The target was the alpha subunit of DNA polymerase III from Arachidicoccus rhizosphaerae, or possibly a single domain of it.

Target sequence: MTCLGYLVCIKHTATKKDQRRLHFGNFLDPEGAWLDTVHFPDSAANFPFRGRGFYAFTGIVMEDFGVLTVSVTFMEKVGIKTG

The binder was a 94-residue minibinder with this starting sequence: SLLEDKEAINLMFDLLMGPEGSPVQYPYEDENGKIKFVTLDVSSLEARVENFVKGFKSLEKKHEDLIRSVKKYLKILVDFYGDDAPESLKELLN

Predicted complex (target, then binder):
């Protein structure tokens, strides 16, 4: 699953477990719907957040309690390079 | 009623995962239906867990859709921490 979204909020776990932190992202898609992401330690290290802006990301859709989360496996910041 | 859905989810997340030592203002509904705020202690894991459980039970009674989003985050956290996750948090997922 590949998505485009504007990053609104990043949260991460306060406690490092063996240098392992989870990161959680809240993105708005082009239709204004929320896209929630989870970034496991390796993914967050390979594809770091680079501030607010538009990102393209790919991941595995998780469903828990009828709520979807994308476990991100690839992410890059996109948008207008000049401006 | 209570907070906007996304704001309430973020407050619940901050109870567990927010910066240590920063008090969190949390809304609750008293017996008369009035919304009040309490400053929650987030200075230790035990305080965070206790306050999270109280907030969760309050939301569970009034906001079924919202609580599903909170449970989703809780499940991801519990699965990640495994045996290190407090039992009182695991019980909320049932």
């Amino acid at each position: 699953m590949t998505c485009l979204g504007y990053l609104v909020c990043i949260k991460h776990t306060a406690t490092k477990k063996d240098q392992r932190r989870l990161h959680f992202g809240n993105f708005l898609d082009p239709e204004g719907a929320w896209l929630d992401t989870v970034h496991f330690p390796d993914s967050a290290a390979n594809f770091p957040f680079r501030g607010r802006g538009f990102y393209a990301f790919t991941g595995i859709v998780m469903e828990d309690f009828g709520v979807l989360t994308v476990s991100v496996t690839f992410m890059e910041k996109v948008g207008i390079k000049t401006g | 009623s209570l907070l906007e859905d996304k704001e309430a989810i973020n407050l619940m997340f901050d109870l567990l995962m927010g910066p240590e030592g920063s008090p969190v203002q949390y809304p609750y509904e008293d017996e008369n239906g009035k919304i009040k705020f309490v400053t929650l202690d987030v200075s230790s894991l035990e305080a965070r867990v206790e306050n999270f459980v109280k907030g969760f039970k309050s939301l569970e009674k009034k906001h079924e859709d919202l609580i599903r989003s909170v449970k989703k985050y809780l499940k991801i956290l519990v699965d990640f921490y495994g045996d290190d996750a407090p039992e009182s948090l695991k019980e909320l997922l049932n």

The site on the target was a surface of strands bearing nonpolar residues (Leu22, Phe24, Trp34, Val38, Met62) among polar and charged ones (Lys11, Asn26, Asp36, Asp64), bordered by loops containing Thr13, Lys17 and Phe65. The binder met it mainly through helices 1 and 3. Every effect reported here rests on a computed assessment of a predicted interface, so neither structures nor outcomes were measured. Each trial was compared with the parent sequence, the best design up to that point.

The first trial was M17R, in helix 1, where the binder's Met17 lay against target Thr13. Computed binding went down sharply, and the variant could not be placed reliably on the target. A long positive side chain may have been poorly suited to a spot so near target Lys11.

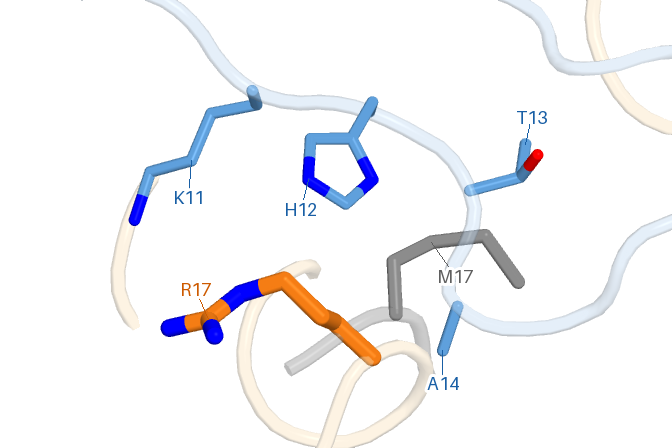
M17R laid onto the parent pose, with the old side chain gray, the new one orange, and target Lys11, His12, Thr13 and Ala14 blue. Here and below, any dashes link polar atoms that lie close in one sampled model; only those that persist from model to model count as bonds in the text.

S69A+F80L altered helix 3. Binder Ser69 only grazed target Val67, while Phe80 rested on the target's Leu22, Phe40 and Pro41. The pair was strongly disfavored by the calculation, which found no dependable binding mode. Leucine may have covered that nonpolar patch less well than a ring, although the two mutations were not separated.

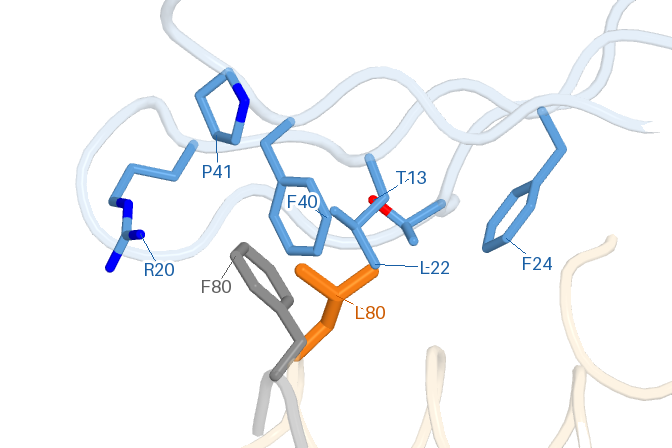
F80L on the parent pose, near target Leu22, Phe40 and Pro41.

In K75Y+Y81S, binder Lys75 had contacted target Phe65 and formed a salt bridge with Asp64. Binder Tyr81 had lain against target Thr13 and Lys17, with hydrogen bonds to Lys17 and the Thr15 backbone. The predicted effect was strongly negative, and the complex was uncertain. Losing either the charge pair or tyrosine's reach into the loop could have been responsible.

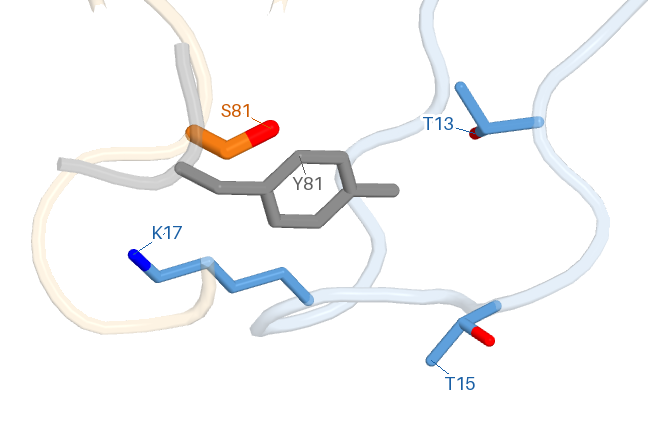
Y81S on the parent pose, beside target Thr13, Thr15 and Lys17.

F13Q+K71V+K75A replaced binder Phe13, which touched target Lys11 and Phe24, and both lysines flanking target Phe65, including the partner of Asp64. This variant was expected to be a much weaker binder and had no well-defined placement. The methylene groups of lysine can pack against an aromatic ring, so the shorter replacements may have sacrificed packing as well as charge.

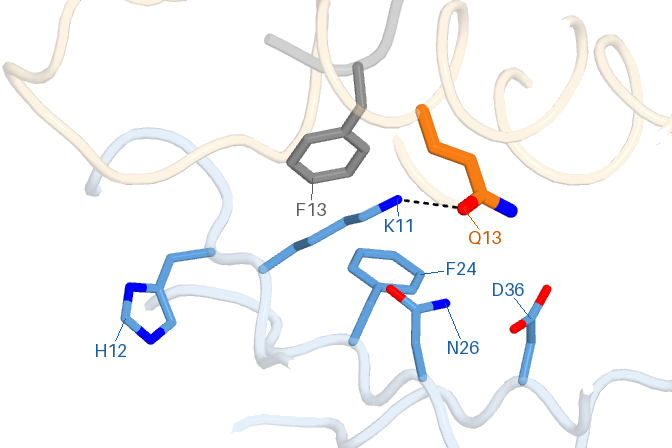
F13Q with nearby target residues, including Lys11 and Phe24.

The next trial combined M17Q+Y73F+L77F. Binder Met17 touched target Thr13, Tyr73 and Leu77 both met target Phe24, and Tyr73 also hydrogen-bonded to the target's Asn26 and Asp36. Computed binding fell steeply, leaving no trustworthy contacts to inspect. Added polarity at 17, the missing hydroxyl at 73 and extra bulk at 77 could not be told apart as causes.

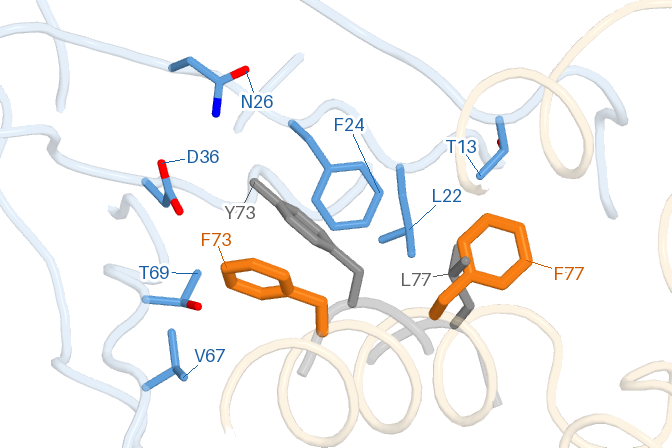
Y73F+L77F on the parent pose, around target Phe24, Asn26 and Asp36.

K6L+F80V changed binder Lys6, which lay on target Trp34 and paired with Asp36, along with Phe80 on the target's Leu22 patch. The calculation disfavored it heavily and did not settle on an arrangement. Leucine cannot form a salt bridge and valine reaches less far than phenylalanine, so both positions may have suffered.

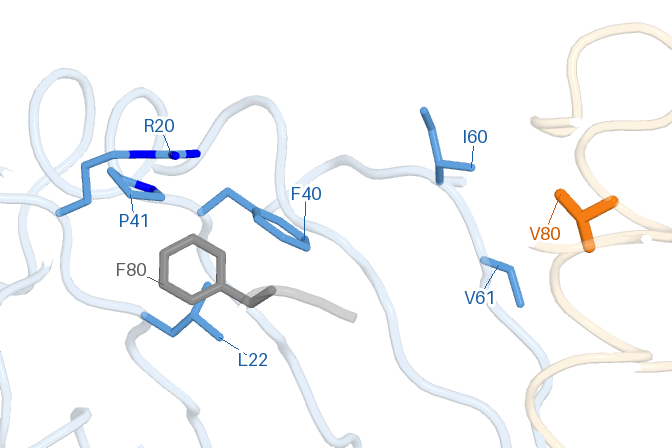
F80V on the parent pose, facing target Leu22, Phe40 and Pro41.

K6A changed only the binder lysine that contacted target Trp34 and Asp36. The predicted effect was negative, and the placement again became unreliable. As a single mutation, it showed that this side chain contributed in the model, probably by laying its chain on the indole ring while offering its charge to the carboxylate.

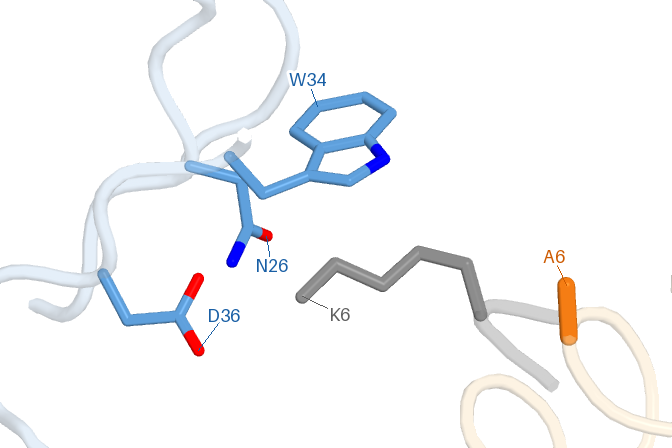
K6A beside target Asn26, Trp34 and Asp36.

K71M+K72I exchanged adjacent binder lysines for nonpolar residues. Lys71 touched target Phe65, whereas Lys72 paired with target Asp36, hydrogen-bonded to Thr69 and lay against Asp64 and Val67. A far weaker binder was predicted, without a credible complex. Isoleucine could reproduce neither polar interaction, making it the likelier, though unproven, cause.

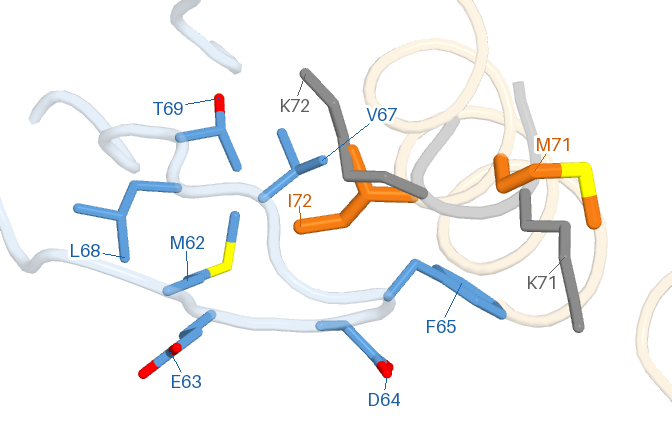
K71M+K72I near target Asp64, Phe65, Val67 and Thr69.

K75E+L77K reversed the charge of binder Lys75, the partner of target Asp64, and put a charge in place of Leu77, which touched target Phe24. Computed binding dropped a long way, and the binder's position was unresolved. Glutamate may have repelled the aspartate, and lysine may have been costly to bury in a nonpolar setting.

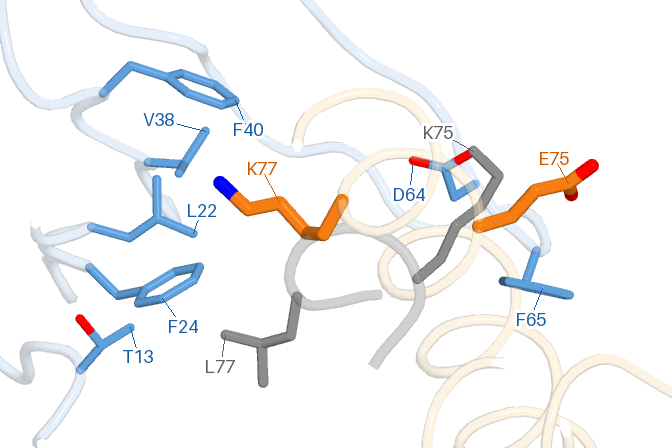
K75E+L77K on the parent pose, with target Phe24, Asp64 and Phe65.

K6R+Y73N changed two binder residues that shared target Asp36. Lys6 also touched target Trp34, and Tyr73 also contacted target Phe24 and Asn26. The predicted effect was positive, and the variant became the parent sequence. Arg6 kept the packing and salt bridge, while Asn73 still touched Phe24 but lacked the tyrosine's hydrogen bonds. Binder Met17 gained contact with target Lys11, and binder Ile76 with target Val38. Arginine's flat, charged end may have suited the neighboring ring and carboxylate, or the smaller residue at 73 may have let the helices settle closer.

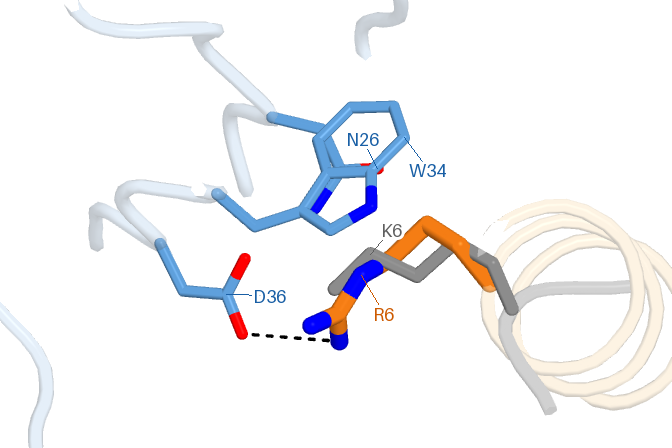
K6R with target Asn26, Trp34 and Asp36.

R68H+K72H+F80Q altered three binder contacts along helix 3: Arg68 with target Phe65, Lys72 with target Asp36 and its neighbors, and Phe80 with the target's Leu22 patch. It was strongly disfavored by the calculation, and no convincing complex emerged. Histidine is shorter and usually uncharged, and glutamine is polar, so any of these contacts could have weakened.

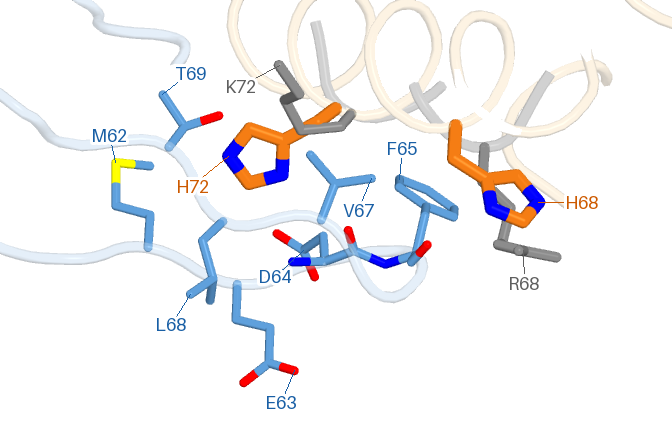
R68H+K72H near target Asp64, Phe65, Val67 and Thr69.

L45K lay in helix 2, where binder Leu45 had no consistent contact with the target. Computed binding went up, and the mutation was carried forward. Lys45 also stayed off the target, but helix 1 rearranged its contacts. Binder Leu3 met target Val8, binder Glu7 paired with target Arg52, and binder Asn10 exchanged target Lys11 and Asn26 for Cys9. Binder Met17 lost target Lys11. Any effect was presumably indirect, and the contacts did not reveal its origin.

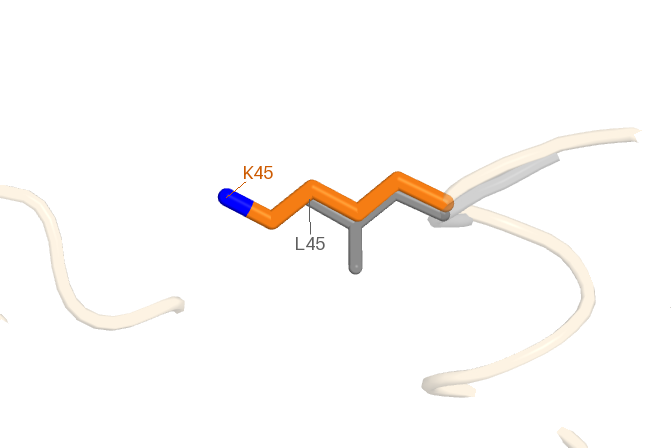
L45K with the earlier binder laid onto the new pose and no target residue close enough to draw.

In R6F+K75Y, aromatic residues replaced binder Arg6, which contacted target Asn26, Trp34 and Asp36, and Lys75, which contacted target Asp64 and Phe65. The variant was expected to bind much more weakly and could not be positioned with confidence. Rings near Trp34 and Phe65 apparently did not compensate for removing the salt bridges to both aspartates.

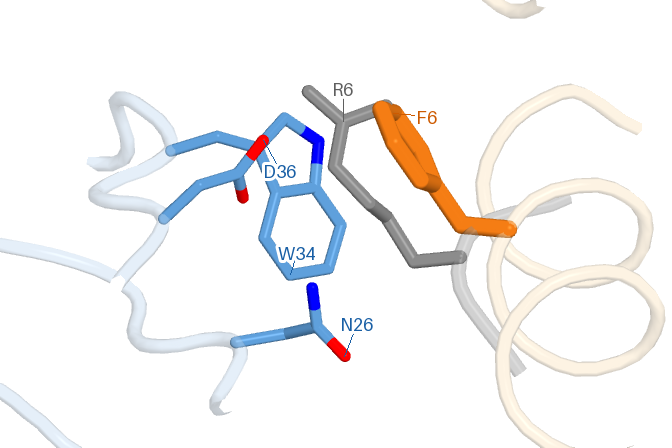
R6F on the parent pose, beside target Asn26, Trp34 and Asp36.

E29V changed a residue in the binder's first strand that made no regular target contact. The predicted effect was negative. Val29 remained off the interface, and the contacts with target Val8, Arg52 and Cys9 disappeared. Binder Asn10, Met17 and Leu77 gained contacts with target Lys11, Thr13 and Phe24, respectively. This exchange did not clearly explain the decline.

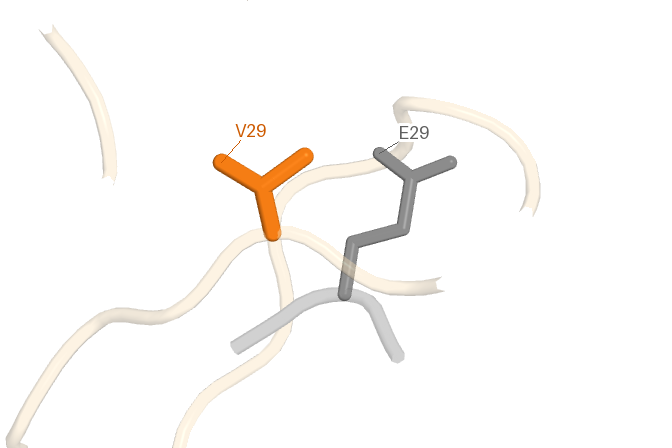
E29V with the earlier binder laid onto the new pose and no target residue in range.

E50K reversed a charge in helix 2, where binder Glu50 had no lasting target contact. Computed binding was essentially unchanged, so the parent sequence stood. Lys50 found no partner either, consistent with a position whose charge mattered little to the interface.

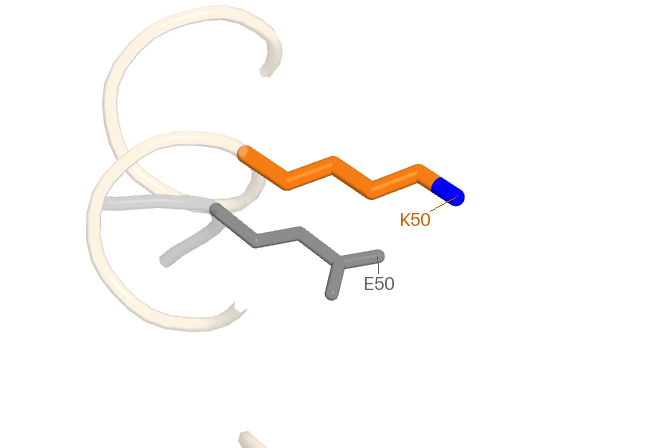
E50K, with no target residue near enough to show.

I76W+F80Y enlarged two central binder residues. Ile76 touched the target's Phe24, Val38, Met62 and Thr69, and Phe80 touched its Leu22, Phe40 and Pro41. The predicted effect was large and negative, with no reliable pose. Tryptophan may have overfilled the space that isoleucine occupied, although tyrosine's added hydroxyl could also have interfered.

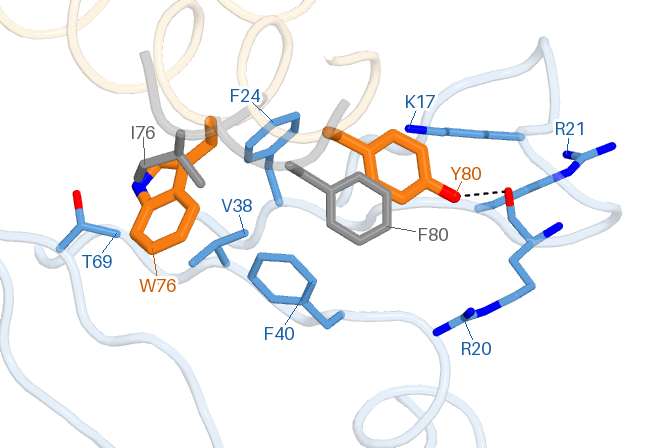
I76W+F80Y among target residues including Phe24, Val38, Phe40 and Thr69.

F13M+N51A+K90R replaced binder Phe13, then resting on target Phe24, together with Asn51 in helix 2 and Lys90 in helix 4, neither of which regularly touched the target. The combination was favored by the calculation and became the parent sequence. Met13 only brushed target Lys11, and Ala51 and Arg90 stayed off the interface. Binder Asn10 regained its hydrogen bond to target Asn26, and binder Met17 met target Lys11 and His12. The binder's Leu3, Arg6 and Glu7 lost their contacts with target Val8, Asn26 and Arg52, respectively. Flexible methionine may have let helix 1 seat differently, but its contribution was not isolated.

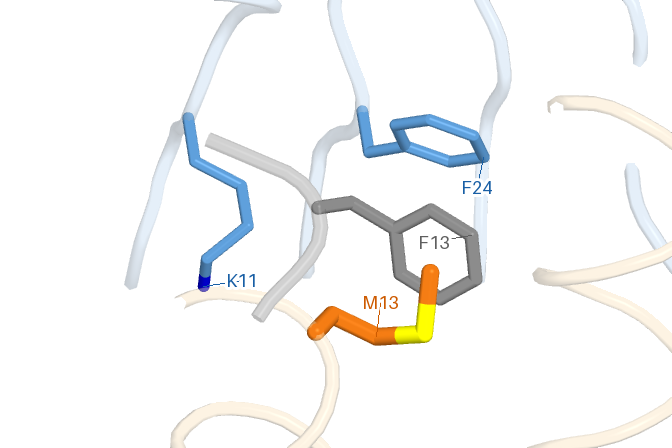
F13M beside target Lys11 and Phe24.

D65K reversed the charge of binder Asp65, a helix 3 residue without a steady partner on the target. The predicted effect was neutral, and the mutation was not retained. Lys65 stayed clear of the target, and a contact gained between binder Leu77 and target Phe24 brought no evident benefit. Positive charge seemed to help only where it could reach a partner.

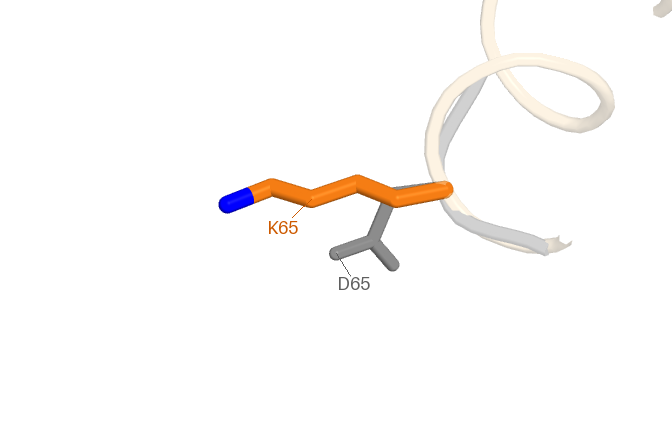
D65K, with no target residue close enough to appear.

V42D+S69A changed binder Val42, a loop residue with no persistent target contact, and Ser69, which grazed target Val67. The variant was expected to be a stronger binder, and both mutations were kept. Asp42 remained off the interface and Ala69 still only skimmed Val67, so the contacts offered no explanation. Alanine's helix preference or a more polar loop may have helped. The result also suggested that F80L had been the main liability in S69A+F80L, although the parent sequence differed.

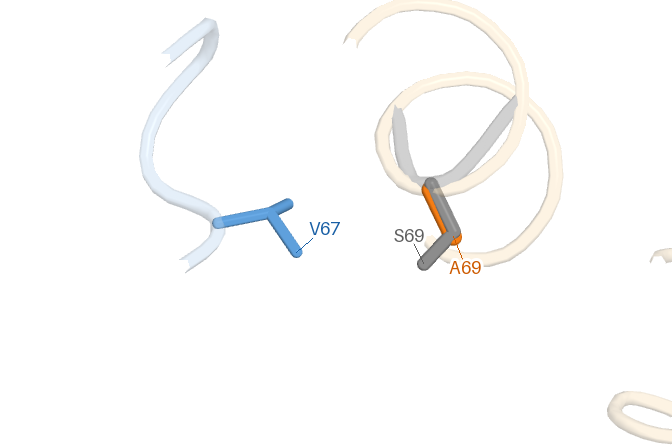
S69A next to target Val67.

This variant was the best design overall. It carried K6R+F13M+V42D+L45K+N51A+S69A+Y73N+K90R, had a confidently predicted interface, and was expected to be a much stronger binder than the starting design.

Final sequence: SLLEDREAINLMMDLLMGPEGSPVQYPYEDENGKIKFVTLDDSSKEARVEAFVKGFKSLEKKHEDLIRAVKKNLKILVDFYGDDAPESLRELLN

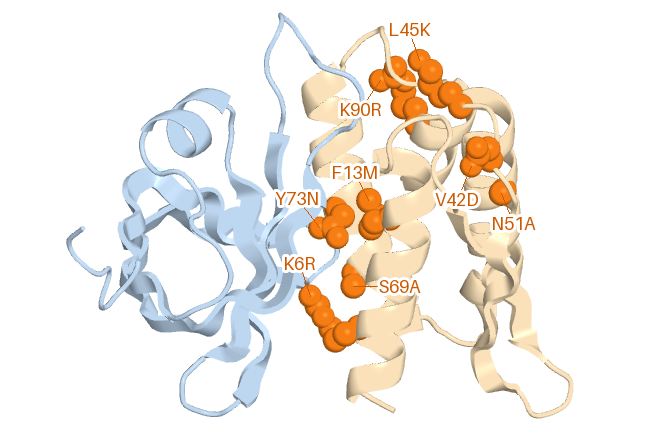
The final complex, with the target pale blue, the binder pale orange and side chains differing from the start as orange spheres.

Taken together, the predictions favored a nonpolar core bordered by long, positive side chains. Binder Ile76 covered target Phe24, Val38, Met62 and Thr69, with Leu77 also on Phe24. Binder Phe80 ended against target Lys17, Arg21, Leu22 and Pro41. Around this core, the target's Asp36 was paired with binder Arg6 and Lys72, and its Asp64 with Lys75. Binder Arg68, Lys71, Lys75 and Leu93 surrounded target Phe65.

On the other flank, binder Met17 lay along target residues 11 to 13 and Phe24, with a backbone hydrogen bond to Ala14. The binder's Asn10 hydrogen-bonded to target Asn26, its Tyr81 engaged the target loop at Thr15, and its Asp14 and Asp84 paired with target Lys11 and Lys17, respectively.

The clearest things to avoid, each supported by a single mutation, were arginine at binder position 17, alanine at 6 and, for unclear reasons, valine at 29. Every variant that replaced Lys72, Lys75, Ile76, Leu77, Phe80 or Tyr81 was also disfavored, but always with other mutations present. Aromatic rings at 13 and 73 were dispensable in the favored combinations. The calculation thus favored keeping the salt bridges and nonpolar core intact while varying the residues around and behind them.